Engineer: The target is an odorant-binding protein from Endopterygota, possibly one domain of it: MSIVDENYESKCDDNGKNKLKICCQHCPSVILSPGAASHQSLEFELPFMRRKAETEDEKVEQIGHYWLVEDMYTFENVSFTKTVDNIKYLACADCEIGPIGYMDISTNKSYVALSRVMYKE

The starting binder is a 119-residue nanobody: EVQLVESGGGLVQPGGSLTLSCAASGFSVTTWYIAWYRQAPGKKRELVAGIMTDGSTRYMDSVKGRFTISRDNAKNSVYLQMNSLRAEDTAVYYCAATHYGEETLRTYWGQGTLVTVSS

Backbone model:
């Protein structure tokens, strides 16, 4: 469990929403505005971070803390992979590095990993 | 180039009405998701109302029944009719347009128009 995962409460407001802008770790892109997403604890395997076009790696990381985005139109910027097993992986739309999270096609809900984004005022 | 220009903000008494306009260029308002957001001083920006490509609408609970979002395809514009205004509706209102493409989603923002509800 990363230090970010252990301190997720400090990133939440009183309603469990993100206090700060959620941004790409690799470029200035804003992914989600403050208050746009809710913290959720769940376990999901994400492939290691790569450019979107290089997503063939078998290696995965188990991540347990996510920003839930209930309406995809809440995103400021995001890119998607093709659907595999009812999942689309999410990446930064500007630099195409990801996965930063996934979208569950069966529920149309999206999950952005707390440890794969940066937080800015 | 995508541009959104808001207008129609101003000072209004509680219980009054205003119509906000968002003039769009660089895309058709029928092919993108258009929404109004607002941000009061010291508060986070919040969704107020949205209109989907198919014409269906969404509203935040506190404005439902008081505000109406609509679009005029001929003028390539989106409107927010605000009735029964309250002091808590005081904010800068932003028009935003979201393009949901095959592999990306991007949101473009206008500059905002100030609405003040005050005696």
């Amino acid at each position: 469990m990363s230090i970010v995962d252990e301190n997720y409460e400090s990133k939440c407001d009183d309603n469990g929403k993100n206090k700060l802008k959620i941004c790409c770790q690799h470029c200035p892109s804003v992914i989600l505005s403050p208050g746009a997403a809710s913290h959720q604890s769940l376990e999901f395997e994400l492939p290691f971070m790569r450019r979107k076009a290089e997503t063939e790696d078998e290696k995965v990381e188990q991540i347990g803390h996510y920003w839930l985005v209930e309406d995809m139109y809440t995103f400021e910027n995001v890119s998607f992979t093709k659907t595999v097993d009812n999942i689309k992986y999410l990446a930064c739309a500007d630099c195409e590095i990801g996965p930063i999270g996934y979208m569950d096609i069966s529920t149309n809900k999206s999950y952005v990993a707390l440890s794969r984004v940066m937080y800015k005022e | 180039e995508v541009q959104l220009v808001e207008s129609g903000g101003g000072l209004v008494q509680p219980g009054g009405s205003l119509t906000l306009s968002c003039a769009a260029s660089g895309f058709s308002v029928t092919t993108w998701y258009i929404a109004w957001y607002r941000q009061a001083p010291g508060k986070k920006r919040e969704l107020v109302a949205g209109i989907m490509t198919d014409g269906s609408t969404r509203y935040m609970d506190s404005v439902k029944g008081r505000f109406t979002i609509s679009r005029d395809n001929a003028k390539n514009s989106v409107y927010l009719q605000m009735n029964s205004l309250r002091a808590e509706d005081t904010a800068v209102y932003y028009c935003a347009a979201t393009h949901y493409g095959e592999e990306t989603l991007r949101t473009y923002w206008g500059q905002g128009t100030l609405v003040t509800v005050s005696s």

Where does it sit?

Analyst: Its CDR3 loop pairs backbone to backbone with the target's Glu76, Val78 and Phe80, along a strand and the loop before it. Nearby, the target's Met72 and Tyr73 lie in a helix, with binder Tyr33, Met52, Thr98 and Tyr100 gathered around Tyr73. Numbering runs sequentially along each chain and follows no antibody scheme. All structures and outcomes here are computed, and none is measured.

Engineer: What do Y100F and T104S, both in CDR3, do?

Analyst: The predicted effect is strongly positive, and both are carried forward. Phe100 lacks the tyrosine hydroxyl and still rests against the target's Met72 and Tyr73, though no longer Phe80. Ser104, a methyl smaller than threonine, stays against target Ser79. Hydrogen bonds to the target's Phe75 to Asn77 stretch also rearrange. Neither change can be credited alone.

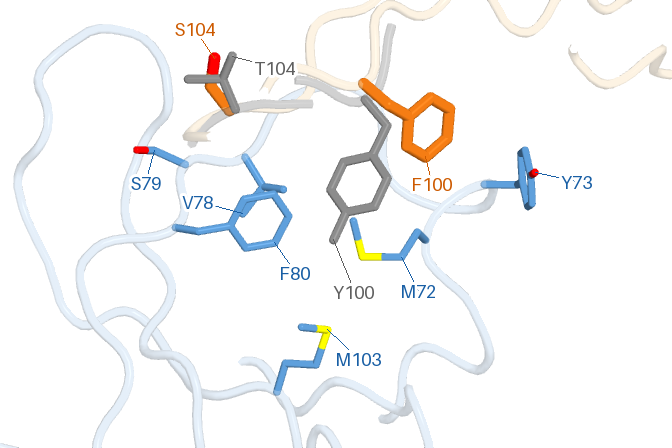
Y100F and T104S near target Met72, Tyr73, Ser79 and Phe80, with old side chains gray, new ones orange and target residues blue. Here and below, any dashes link polar atoms that lie close in one sampled model; only those that persist from model to model count as bonds in the text.

Engineer: How does R58M in CDR2 compare with that design?

Analyst: It has a large negative predicted effect and is dropped. Arg58 forms a salt bridge with the target's Asp71, whereas the methionine variant cannot be placed reliably. Methionine is long but uncharged, so the lost charge pairing is the likely cause.

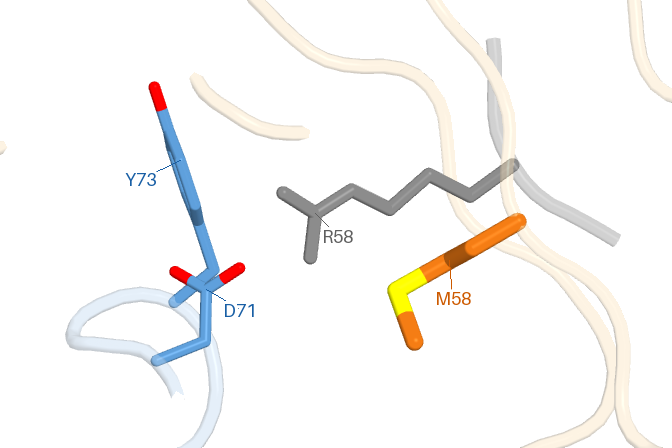
R58M beside target Asp71 and Tyr73.

Engineer: And E103T with T107S, in CDR3?

Analyst: The predicted effect is strongly negative. In the best design so far, Glu103 makes a backbone hydrogen bond with target Phe80, while Thr107 lies against target Glu76 and hydrogen-bonds to it and to Asn77. The variant has no dependable binding geometry. Losing either the charge at 103 or the methyl at 107 could be responsible.

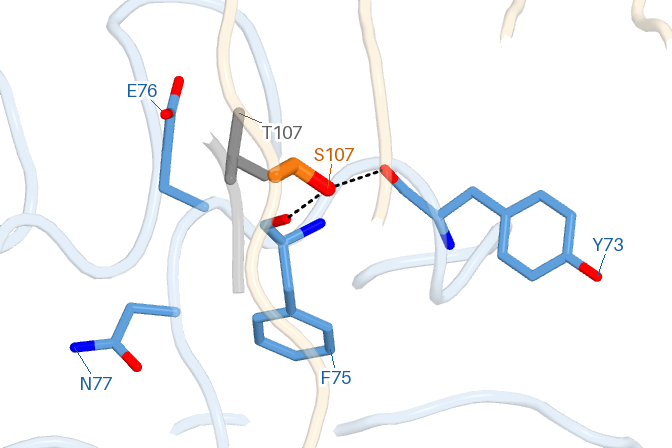
T107S with target Tyr73, Phe75, Glu76 and Asn77.

Engineer: What about two phenylalanines, M52F in CDR2 and E103F?

Analyst: That step is negative in the prediction, so neither is kept. Phe52 contacts the target's Tyr73 as methionine does. Phe103 keeps the backbone bond to target Phe80 and adds contact with Lys82. Elsewhere some hydrogen bonds form and others vanish, including one from binder Arg106 to target Ala93. The extra aromatic surface apparently does not make up for what is disturbed.

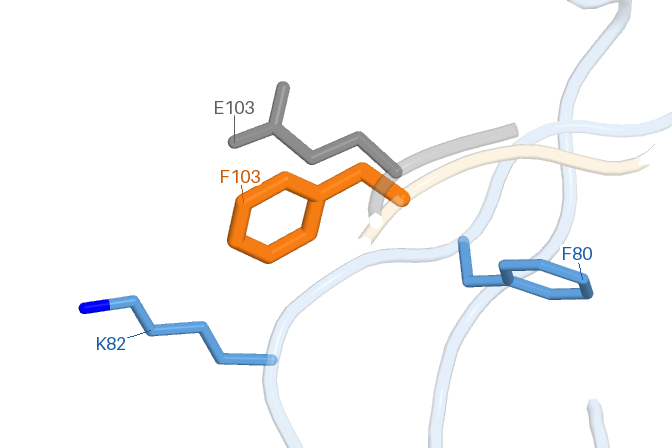
E103F next to target Phe80 and Lys82.

Engineer: What happens with F100Y and T107V?

Analyst: A strongly negative effect is predicted. Phe100's contacts with target Met72 and Tyr73, and Thr107's with Glu76 and Asn77, give way to an uncertain placement. Valine has threonine's shape without the hydroxyl that bonds to the target's Glu76 backbone. That may matter, but so may the hydroxyl restored at 100.

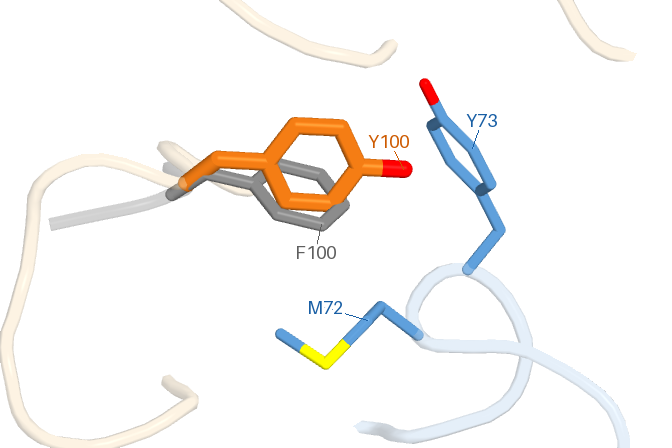
F100Y laid onto the earlier design's pose, with target Met72 and Tyr73.

Engineer: And Y33L alone, in CDR1?

Analyst: Its predicted effect is large and negative. Binder Tyr33 sits against target Tyr73, and with leucine no trustworthy complex emerges. Leucine is hydrophobic too, so the position seems to need the reach or flat face of a ring.

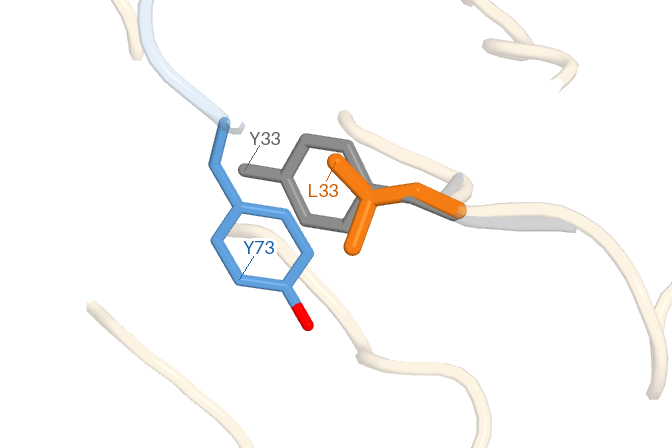
Y33L laid onto the earlier design's pose, beside target Tyr73.

Engineer: How do two leucines in CDR3, F100L and T107L, compare?

Analyst: This step has a strongly negative predicted effect. In the best design so far, Phe100 rests on target Met72 and Tyr73 and Thr107 bonds to target Glu76 and Asn77, but the variant's position is too uncertain to assign contacts. Leucine removes the ring at 100, and at 107 it adds bulk and takes away the hydroxyl. Either change could be the cause.

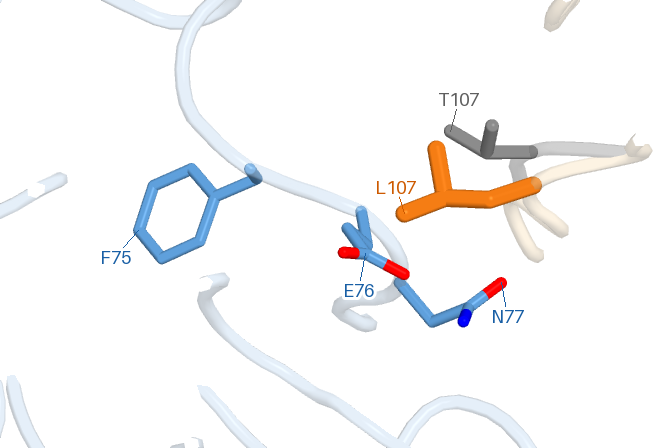
T107L laid onto the earlier design's pose, with target Phe75, Glu76 and Asn77.

Engineer: What does T53P in CDR2 do?

Analyst: The predicted effect is positive, and Pro53 joins Phe100 and Ser104 in the best design so far. Thr53 has no steady contact with the target, and proline only grazes Tyr73. Binder Phe100 also gains contact with target Phe80. With so little direct contact, proline may help by restricting the loop's backbone to a suitable shape.

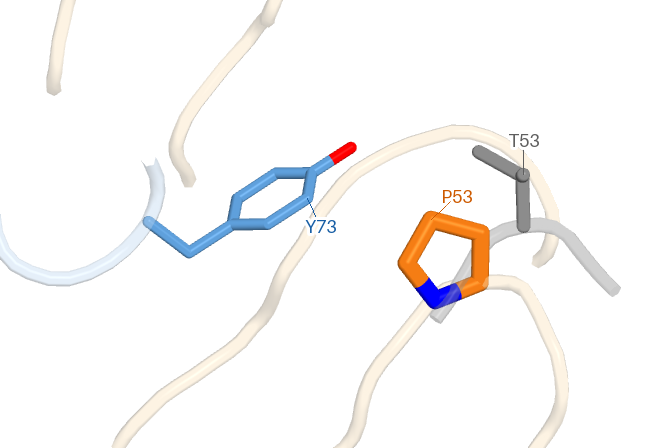
T53P beside target Tyr73.

Engineer: How about E103Y with L105V, in CDR3?

Analyst: Here the predicted effect is strongly negative. Both positions keep their backbone bonds to the target strand. Leu105 touches target Met72 and Phe75, while the shorter valine keeps Phe75 and trades Met72 for Val78 and Phe80. Binder Phe100 loses Phe80. Poorer reach toward the helix could explain the result, as could removing the charge at 103.

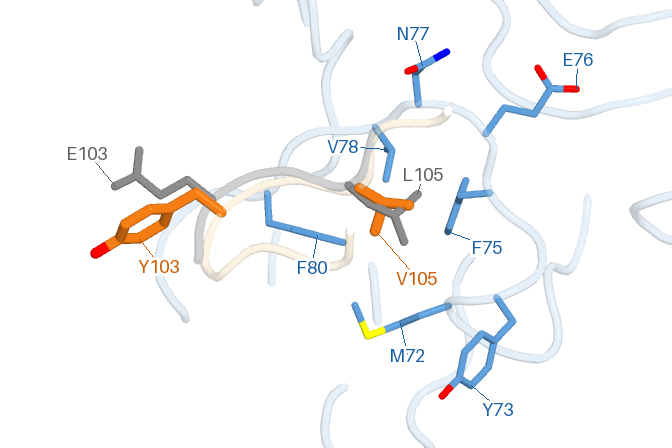
L105V and E103Y among target Met72, Phe75, Val78 and Phe80.

Engineer: What if Y33L comes with R58G?

Analyst: The pair has a strongly negative predicted effect, and the binder finds no convincing position. It removes both the ring against target Tyr73 and the salt bridge to target Asp71, so the result agrees with the earlier single changes at 33 and 58.

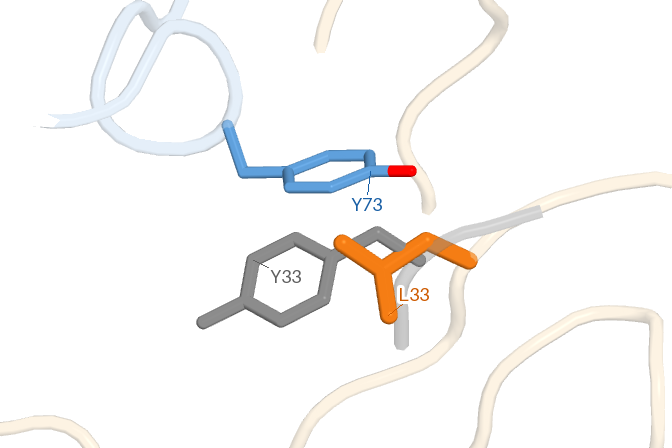
Y33L next to target Tyr73.

Engineer: And Y33F with F100L?

Analyst: The predicted effect is positive, and both enter the best design so far. Phe33 keeps the contact with target Tyr73, suggesting that the ring matters more than its hydroxyl. Leu100 holds target Tyr73 and Phe80 but gives up Met72. The credit cannot be divided, though leucine's acceptance here casts suspicion on T107L in the earlier pairing.

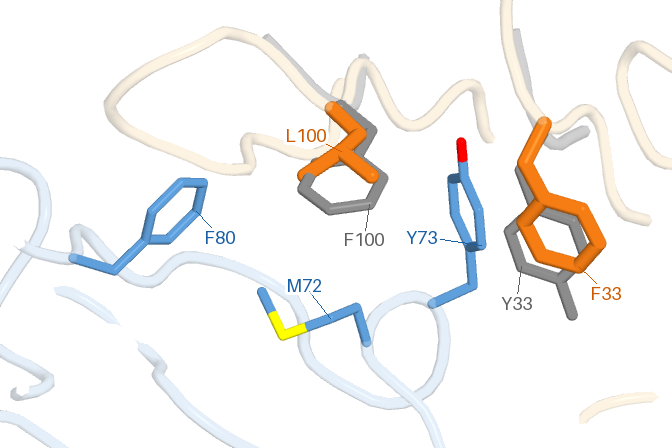
F100L and Y33F around target Met72, Tyr73 and Phe80.

Engineer: What comes of P53L with G101A?

Analyst: A large negative effect is predicted, with no reliable placement. Pro53 only brushes target Tyr73, and Gly101 in CDR3 only brushes target Phe80, so those contacts explain little. Proline restricts the backbone and glycine permits unusual turns, so either replacement might alter a loop's shape.

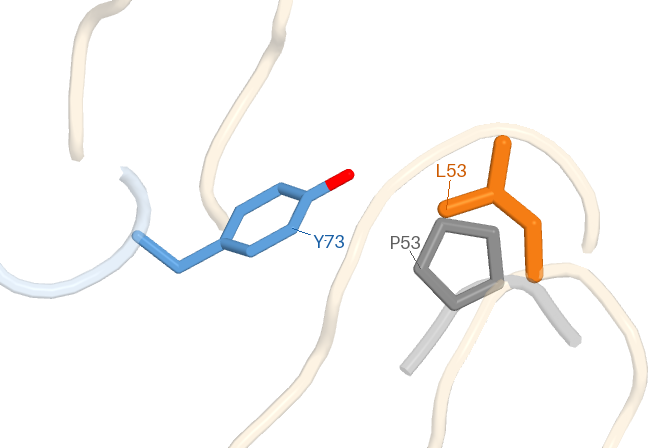
P53L beside target Tyr73.

Engineer: How do T98F and G101M fare in CDR3?

Analyst: Their predicted effect is strongly negative. Thr98 lies against target Tyr73 and Gly101 skims Phe80, but the variant's placement is unresolved. Both new side chains are much larger, so crowding is plausible, as is the loss of glycine's flexibility.

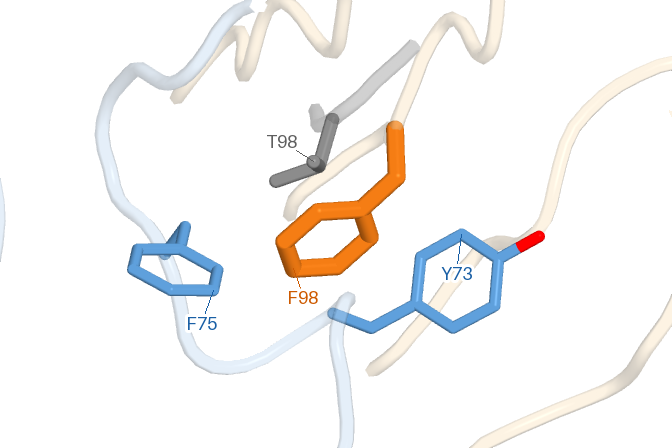
T98F with target Tyr73 and Phe75.

Engineer: What about F33L with L105Y?

Analyst: The predicted effect is negative by a wide margin. Leu33 still touches target Tyr73. Tyr105 keeps target Met72, Tyr73 and the backbone bond to Val78, but swaps Phe75 for packing against Val78 and Phe80. Binder Thr98, Leu100 and Arg106 each lose an interaction. The bulky tyrosine may displace its neighbours, and the missing ring at 33 may also count.

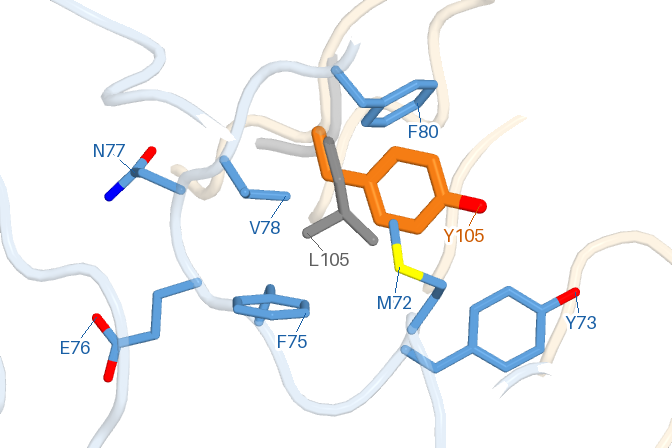
L105Y among target Met72, Tyr73, Phe75, Val78 and Phe80.

Engineer: And P53Q by itself?

Analyst: This change is strongly negative in the prediction. Glutamine forms a hydrogen bond to target Tyr73, which proline hardly reaches, so the contacts do not explain the drop. It fits the idea that proline shapes CDR2, and shows that an added hydrogen bond need not improve a design.

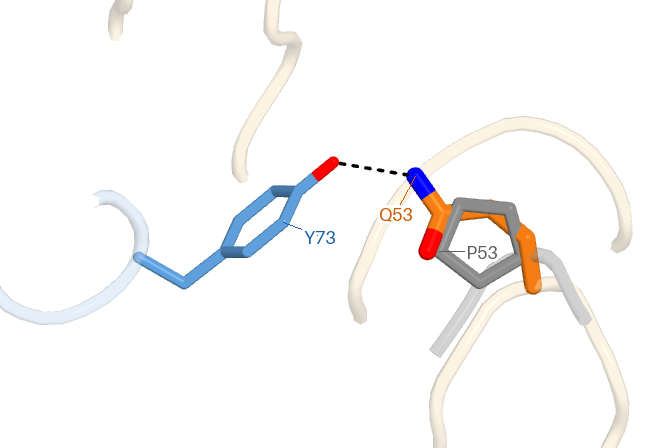
P53Q next to target Tyr73.

Engineer: What do L105I and R106Y do?

Analyst: Together they have a large negative predicted effect. Ile105 loses target Tyr73 and gains packing against Val78 and Phe80. Tyr106 still touches target Ala93 and hydrogen-bonds to Asp94, but arginine's salt bridge to Asp94 and its bond to the Ala93 backbone are gone. A neutral ring probably suits this acidic spot less well, although isoleucine's different branching may contribute.

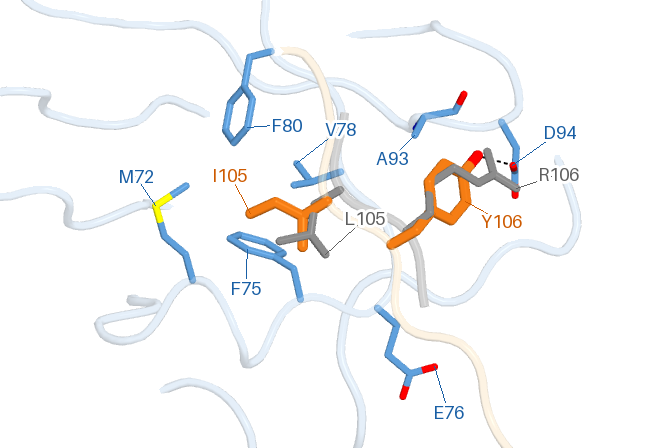
L105I and R106Y with target Met72, Phe75, Val78, Phe80, Ala93 and Asp94.

Engineer: And T107I alone?

Analyst: The predicted effect is strongly negative, leaving no dependable complex. Thr107 fits against target Glu76 and hydrogen-bonds to it and Asn77. Isoleucine is larger and has no hydroxyl. Serine, valine and leucine also fare badly here, though each alongside another change, so threonine's shape and hydroxyl may both matter.

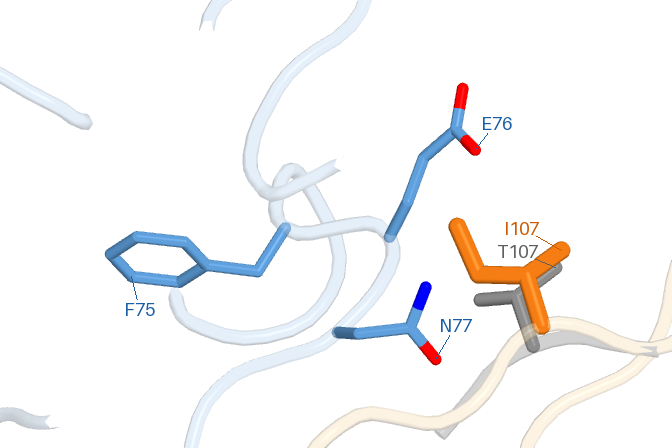
T107I laid onto the earlier design's pose, with target Phe75, Glu76 and Asn77.

Engineer: Which design ranks highest overall?

Analyst: The one carrying Y33F, T53P, Y100L and T104S relative to the start. Their combined predicted effect is strongly positive, and the interface is modelled with confidence. Its sequence is: EVQLVESGGGLVQPGGSLTLSCAASGFSVTTWFIAWYRQAPGKKRELVAGIMPDGSTRYMDSVKGRFTISRDNAKNSVYLQMNSLRAEDTAVYYCAATHLGEESLRTYWGQGTLVTVSS

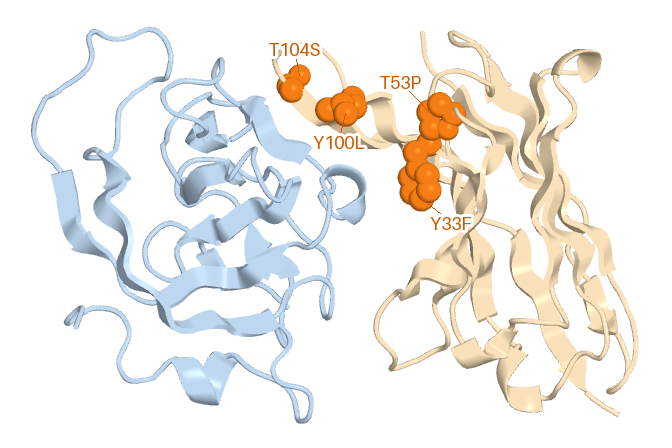
The whole final complex, with the target pale blue, the binder pale orange and side chains that differ from the start as orange spheres.

Engineer: So what does this target want from a binder?

Analyst: The predictions favor a mostly hydrophobic cradle for the target's Tyr73, built from an aromatic ring at binder position 33, Met52, a small Thr98, and leucines at 100 and 105. They favor a CDR3 that pairs with the target backbone through Glu103, Leu105 and Thr107, with a small Ser104 alongside. Charges match around that core: binder Arg58 with target Asp71, Arg106 with Asp94, and Glu103 with Lys52. Proline at 53, and perhaps glycine at 101, seem to support the loop shapes.

They disfavor leucine at 33, removing the charge at 58, replacing Pro53 and putting a larger hydrophobic residue at 107. On the weaker evidence of paired changes, they also disfavor bulk at 98 or 101, reshaping Leu105, and neutralizing 103 or 106.